Designing a minibinder against a DUF86 domain-containing protein

The target was a DUF86 domain-containing protein from Hyphomicrobiales, possibly a single domain of it, with this sequence: MAREFRHALGDTLEAIAGIERATTGKSFEDYQSDWLLKHAVQRAIEIISEASRALPEDVKAIRPEVPWPQVRTIGNVLRHEYHGLSDRIIWGVVIDELPALKMAILVLNEKFGSP

Its binding site was mostly helical, with hydrophobic side chains lying among charged and polar ones, and a few loop residues alongside.

The binder had 70 residues and started from this sequence: SSFYSKEEQRAMVEQEKSGYRMNSIRFAEAIEAAGEENGDYEGAEMLLAALQARYVRDMGEFDAELAALQ

Here is the predicted structure of the unmutated complex.
Amino acid sequence: MAREFRHALGDTLEAIAGIERATTGKSFEDYQSDWLLKHAVQRAIEIISEASRALPEDVKAIRPEVPWPQVRTIGNVLRHEYHGLSDRIIWGVVIDELPALKMAILVLNEKFGSP
Amino acid sequence: SSFYSKEEQRAMVEQEKSGYRMNSIRFAEAIEAAGEENGDYEGAEMLLAALQARYVRDMGEFDAELAALQ
């Protein structure tokens, strides 16, 4: 049976893929004006944050370039933030940070994920 | 092309910049509260530093946009 954190790797990849599908070809202005998209993206980032907490420290240490403490904390922040107040910051996370996180999770998933 | 004059475009950018500043302050406060609530001072410090770096860059972009609109 797969270790519990292996499912967290899969959950992370699924959430990233959902964000990618929803945001591809869109501008910040498209995002900012789309109430449903903003909620979906914020929730997907919360899922990523929750999943990261299931990862053991020695697993995270394989990809130390990921700012794991920031990933851990942002989910709690988003739950307390009124979503309209963080649009540009959240969009920046999608554009600038998720691609590198995806690559790191793919490497970890290849190493530890179940067939 | 825009339906708005340059003066209207400047006002819109200035309003967005002002809202972004306010949102950034609120976000920083939420980070501090989340760090204290969860005992996660490392995560809070790193996220605040990342927020500060992004804030400086984004404010520069707003200022460049305003300069282009005269």

At the start, the binder's first helix lay against target Asn76, Val77 and the stretch from Leu85 to Ile89. A connecting loop met target Arg72 and Thr73, and the second helix ran from target Pro67 and Pro69 across to Asp96 and Glu97. All structures and outcomes here were computed, and none was measured in an assay. Every change was made in the binder, and each variant was built on the best design so far and compared with it.

The first variant combined D40K and L47K, and it scored below the starting design. In the binder's loop, Asp40 had formed a salt bridge with target Arg72 and a hydrogen bond to Thr73, while Leu47 in the second helix had rested against target Gln70, Thr73 and Ile74. The variant could not be placed reliably on the target. Repulsion from the arginine or a buried charge could each have been responsible.

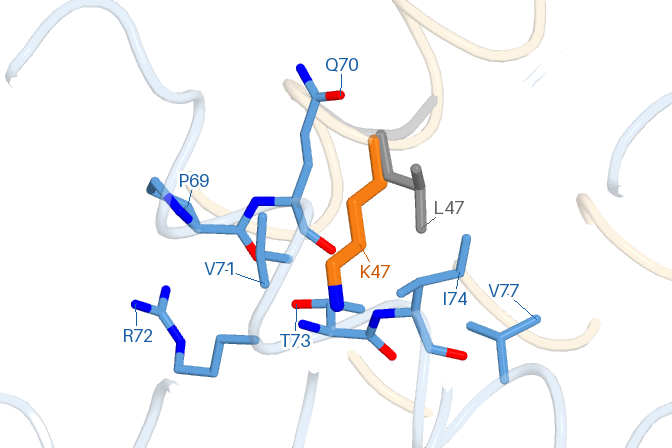
L47K is overlaid on the earlier pose, with the old side chain gray, the new one orange, and target residues including Gln70, Thr73 and Ile74 blue. The close-ups each come from a single predicted structure, whose polar contacts are dashed; a bond that most other predictions lack is treated as absent in the text.

R54E, in the second helix, also scored below the start. The binder's Arg54 had touched target Ile89 and Gly92 and formed salt bridges with Asp96 and Glu97. No dependable binding arrangement emerged with glutamate, plausibly because an acid now faced two other acids.

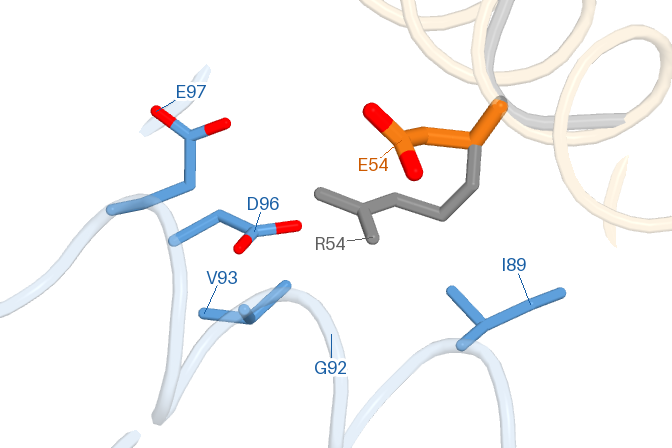
R54E is laid onto the earlier pose beside target Gly92, Asp96 and Glu97.

Pairing A44L with F62K gave a score below the start. Both positions lay in the second helix, where Ala44 had only grazed target Thr73 and Phe62 had leaned on target Arg88. The variant's placement was uncertain, so crowding by leucine and loss of the aromatic ring remained only possible explanations.

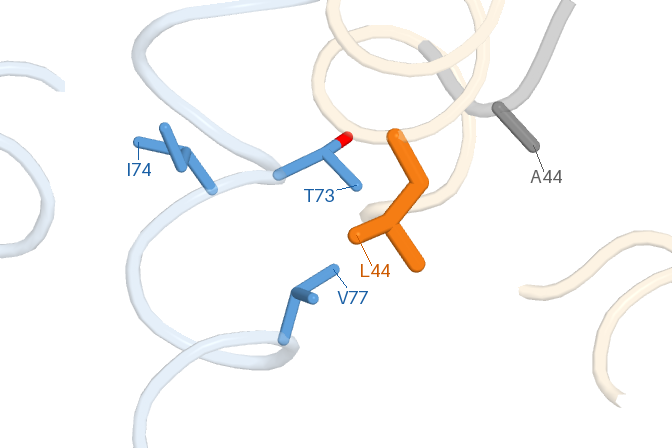
A44L is superimposed on the earlier pose near target Thr73, Ile74 and Val77.

G43M scored below the start as well. Gly43, early in the binder's second helix, had sat just within reach of target Pro69, Arg72 and Thr73. The prediction settled on no clear pose with methionine, which suggested little room for a long side chain there.

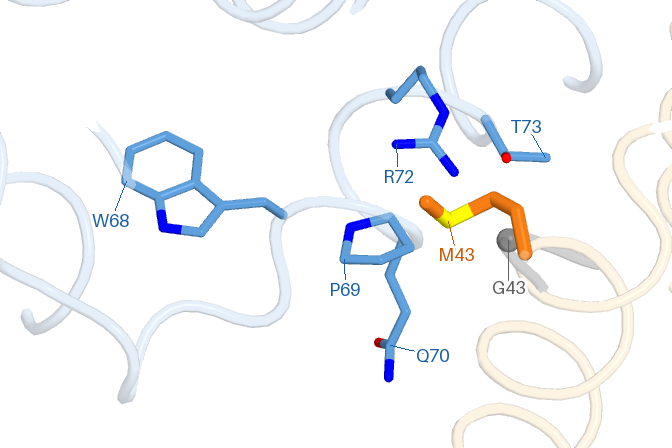
G43M is shown on the earlier pose with target Pro69, Arg72 and Thr73.

N23E, in the first helix, scored far above the start and became the best design so far. Asparagine had lain against target Leu85 and hydrogen-bonded to its backbone. Glutamate instead contacted target Ser86 and made a hydrogen bond there, while farther along the helix the binder's Glu37 gained contact with target His80. A carboxylate is a good hydrogen-bond acceptor, and its new partner may have helped seat the whole helix.

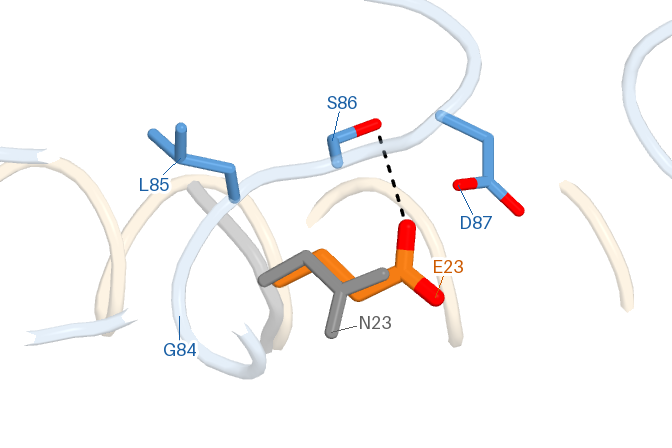
N23E is shown beside target Leu85 and Ser86.

With Glu23 carried forward, L51F and F62I together scored below the best design so far. In the second helix, Phe51 met target Ile89 just as leucine had, but Ile62 lost the hold that phenylalanine had on target Arg88. That loss may have mattered more than a new contact between binder Phe27 and target Ile74, although neither change was tested alone.

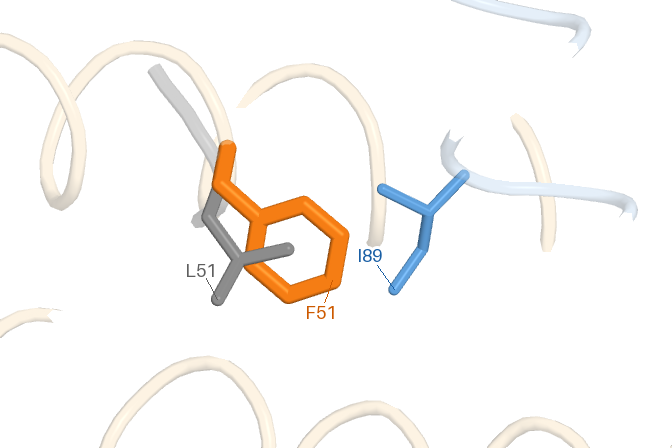
L51F appears next to target Ile89.

F27S scored far below the best design so far. From the first helix, Phe27 had covered target Val77, Leu85 and Ile89. Serine kept only the leucine contact, adding a hydrogen bond to the backbone of target Ser86, and binder Glu37, Glu42 and Met46 lost contacts elsewhere. In this design, the small polar side chain apparently could not replace the ring on that hydrophobic patch.

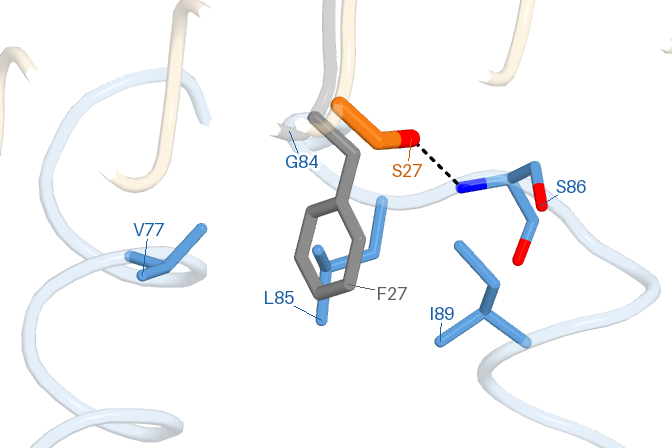
F27S is drawn with target Val77, Leu85, Ser86 and Ile89.

The combination of N38Y and F62L also scored far below the best design so far. Late in the first helix, Tyr38 pressed against target Asn76, which asparagine had only brushed. Leu62 had no stable partner in place of target Arg88, and binder Glu42 lost its salt bridge to target Arg72. Several new contacts appeared elsewhere, a reminder that gaining contacts need not raise a score.

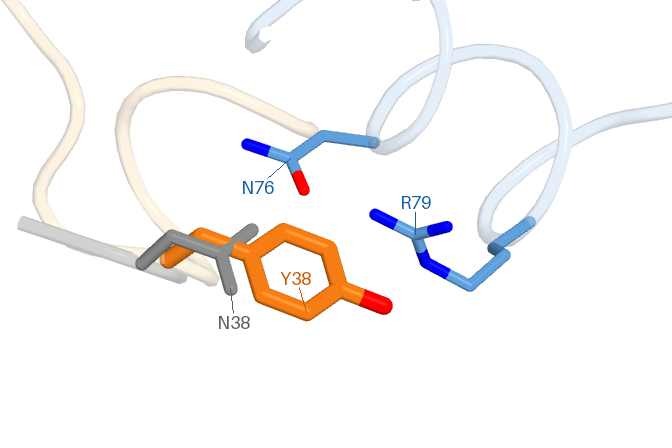
N38Y is shown near target Asn76 and Arg79.

A44L with F62Y scored far below the best design so far. Binder Ala44 had been at the edge of contact with target Thr73, and Phe62 against target Arg88, but this variant had no trustworthy pose. Since tyrosine kept the ring and both Leu44 variants were hard to place, crowding at position 44 was a reasonable but unproven explanation.

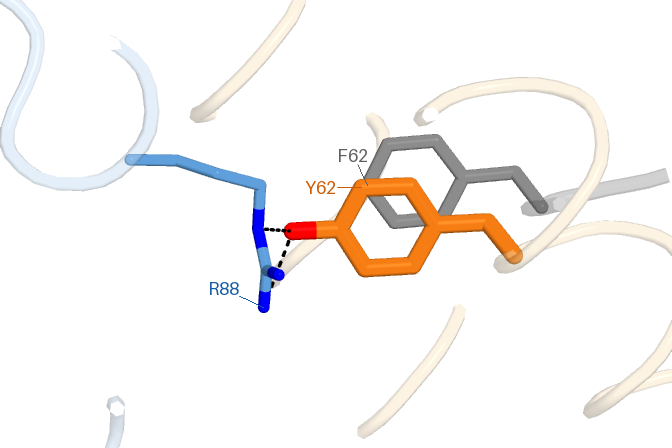
F62Y appears beside target Arg88.

L51Q scored above the best design so far and was kept alongside Glu23. Like leucine, glutamine lay against target Ile89. Nearby on the second helix, Arg54 gained contact with target Val93, while the links from binder Glu42 to target Arg72 and from binder Met46 to target Gln70 disappeared. These contacts did not clearly explain the gain.

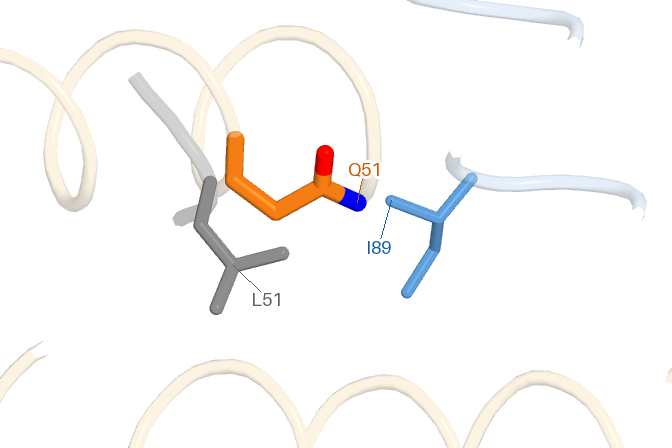
L51Q is drawn against target Ile89.

R54N scored far below this new best design. The binder's arginine had stretched over target Gly92 and Val93 to pair with Asp96 and Glu97, and with asparagine the pose became uncertain. Because a neutral replacement had now fared poorly as well as an acidic one, the position seemed to need positive charge, reach, or both.

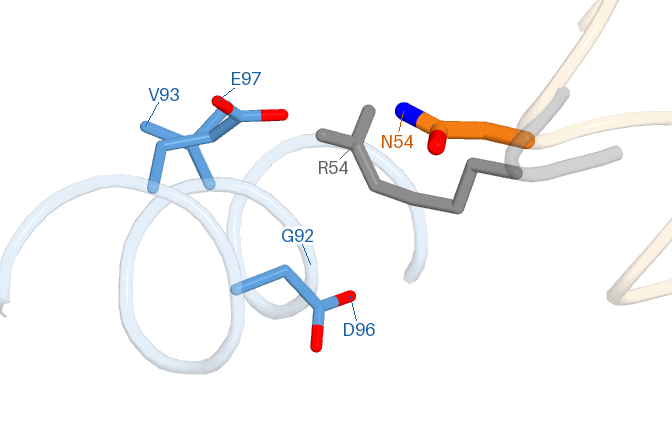
R54N is shown with target Gly92, Val93, Asp96 and Glu97.

One helical turn along, R57A likewise scored far below the best design so far. Binder Arg57 had formed a salt bridge with target Asp96, whereas alanine made no lasting contact, and binder Arg54 slipped away from target Val93. The acidic patch appeared to favor having both arginines opposite it.

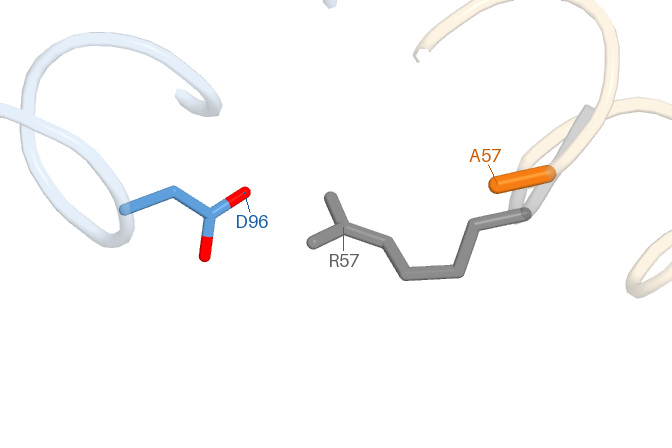
R57A appears near target Asp96.

Changing the first helix with E23W and A30S put the score far below the best design so far. Trp23 lay against target Gly84 and Ser86 but lacked glutamate's hydrogen bond. Ser30 only skimmed target Val77 and Glu81, where alanine had sat firmly against the latter. Either the missing bond or the looser fit could have contributed.

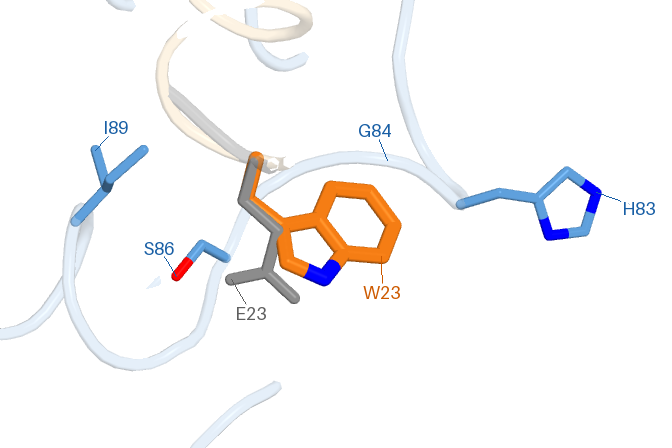
E23W is drawn with target His83, Gly84 and Ser86.

S24Q and N38E, also in the first helix, scored above the best design so far, and both were carried forward. Gln24 hardly reached target Ile89, much like serine, while Glu38 made fuller contact with target Asn76 than asparagine had. The backbone of binder Ala34 gained a hydrogen bond to that same Asn76, binder Glu42 regained its salt bridge to target Arg72, and binder Arg54 settled against target Asp96. The contacts pointed toward position 38, but the result belonged to the pair.

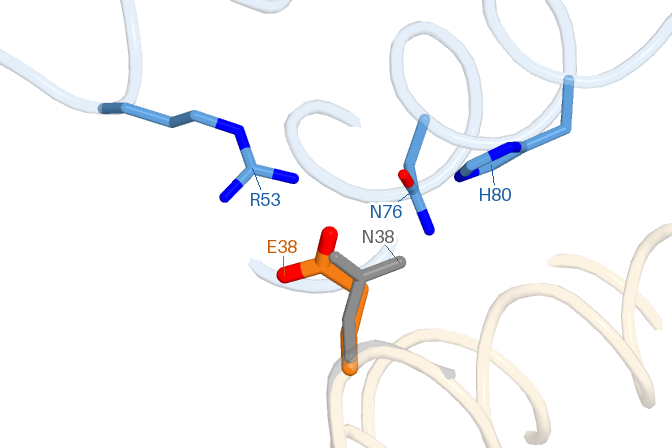
N38E is shown among target Arg53, Asn76 and His80.

F27S with E37I scored about level with the best design so far and was not kept. In the first helix, Ser27 gave up the ring's hydrophobic contacts and only grazed the target. Ile37 stayed against target His80 without glutamate's hydrogen bond, and binder Glu38 now bonded to that histidine. Binder Ala30 and Ile31 gained contacts with target Gly84 and Val77, respectively, though some polar links were lost. This rearrangement may have offset the missing ring, but the underlying design had also changed since F27S was tried alone, so E37I could not take the credit.

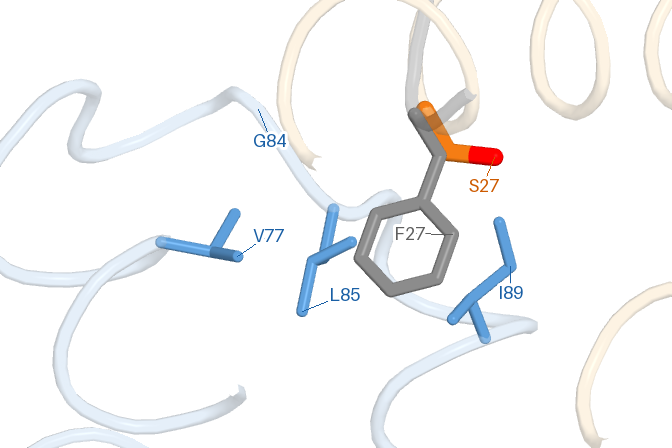
F27S appears with target Val77, Gly84, Leu85 and Ile89.

Together, M46A and R54E scored far below the best design so far. On the second helix, Met46 had covered target Pro67 and Pro69, and Arg54 had hydrogen-bonded to the backbone of target Gly92 while pairing with Asp96 and Glu97. No reliable pose remained. The charge reversal had already hurt on its own, so the cost of shortening methionine was unknown.

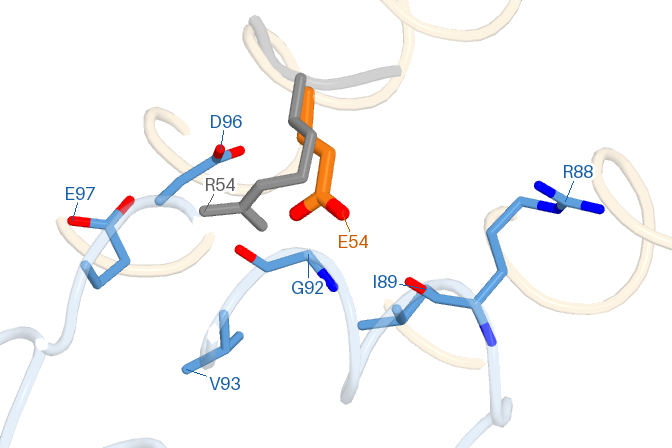
R54E is overlaid on the earlier pose near target Gly92, Val93, Asp96 and Glu97.

E42F scored below the best design so far. Near the start of the second helix, phenylalanine preserved glutamate's contact with target Pro69 but could not form its salt bridge to Arg72. Binder Asp40 also lost its bridge to that arginine, and binder Ala34 its hydrogen bond to target Asn76. The acid probably helped support this polar network.

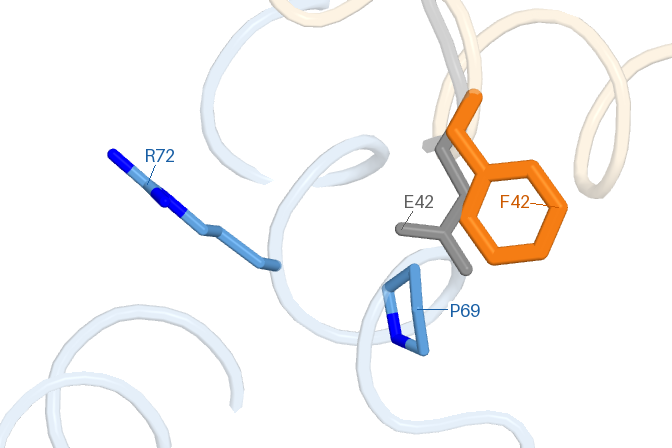
E42F is drawn beside target Pro69 and Arg72.

A30T combined with Q51M scored far below the best design so far. Where alanine in the first helix had rested on target Glu81, Thr30 hydrogen-bonded to it and also reached target Val77 and His80. In the second helix, however, Met51 loosened glutamine's contact with target Ile89, Arg54 lost its hydrogen bond to target Gly92, and Phe62 left target Arg88. Losses along one helix may have outweighed gains along the other.

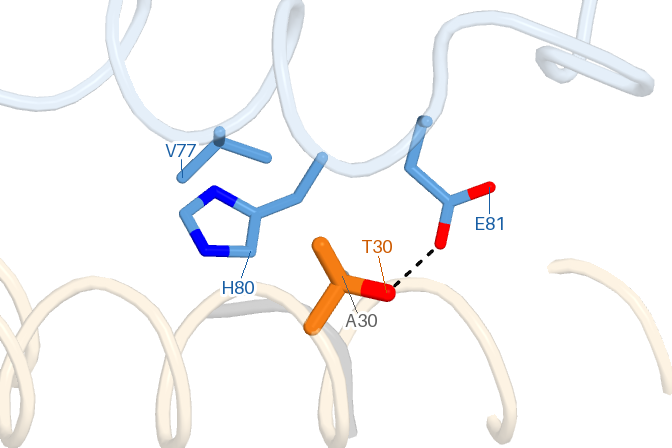
A30T is shown with target Val77, His80 and Glu81.

The best design overall carried N23E, S24Q, N38E and L51Q. It scored far above the start, with a confidently predicted interface, and had this sequence: SSFYSKEEQRAMVEQEKSGYRMEQIRFAEAIEAAGEEEGDYEGAEMLLAAQQARYVRDMGEFDAELAALQ

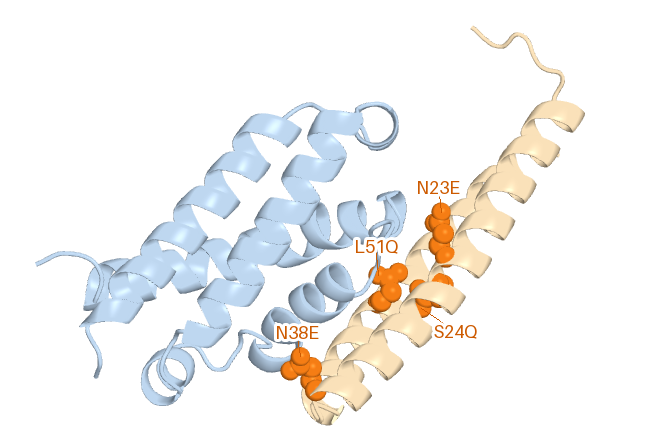
The whole final complex shows the target in pale blue, the binder in pale orange, and the side chains that differ from the start as orange spheres.

Taken together, the predictions favored a binder that matched the target's charges, with arginines at 54 and 57 facing the patch formed by target Asp96 and Glu97, and acids at 40 and 42 facing target Arg72. They preferred glutamate at 23 for its modelled bond to target Ser86, glutamine at 51 beside target Ile89, and Glu38 near target Asn76, tested only with Gln24. Hydrophobic contact came from binder Phe27 over target Val77, Leu85 and Ile89, Met46 over the target's prolines, Leu47 against target Ile74, and Phe62 against target Arg88, although Phe27 was dispensable in one setting and the others were never changed alone. The predictions argued against removing either binder arginine, stripping acids from around target Arg72, or adding bulk at binder position 43 and possibly 44.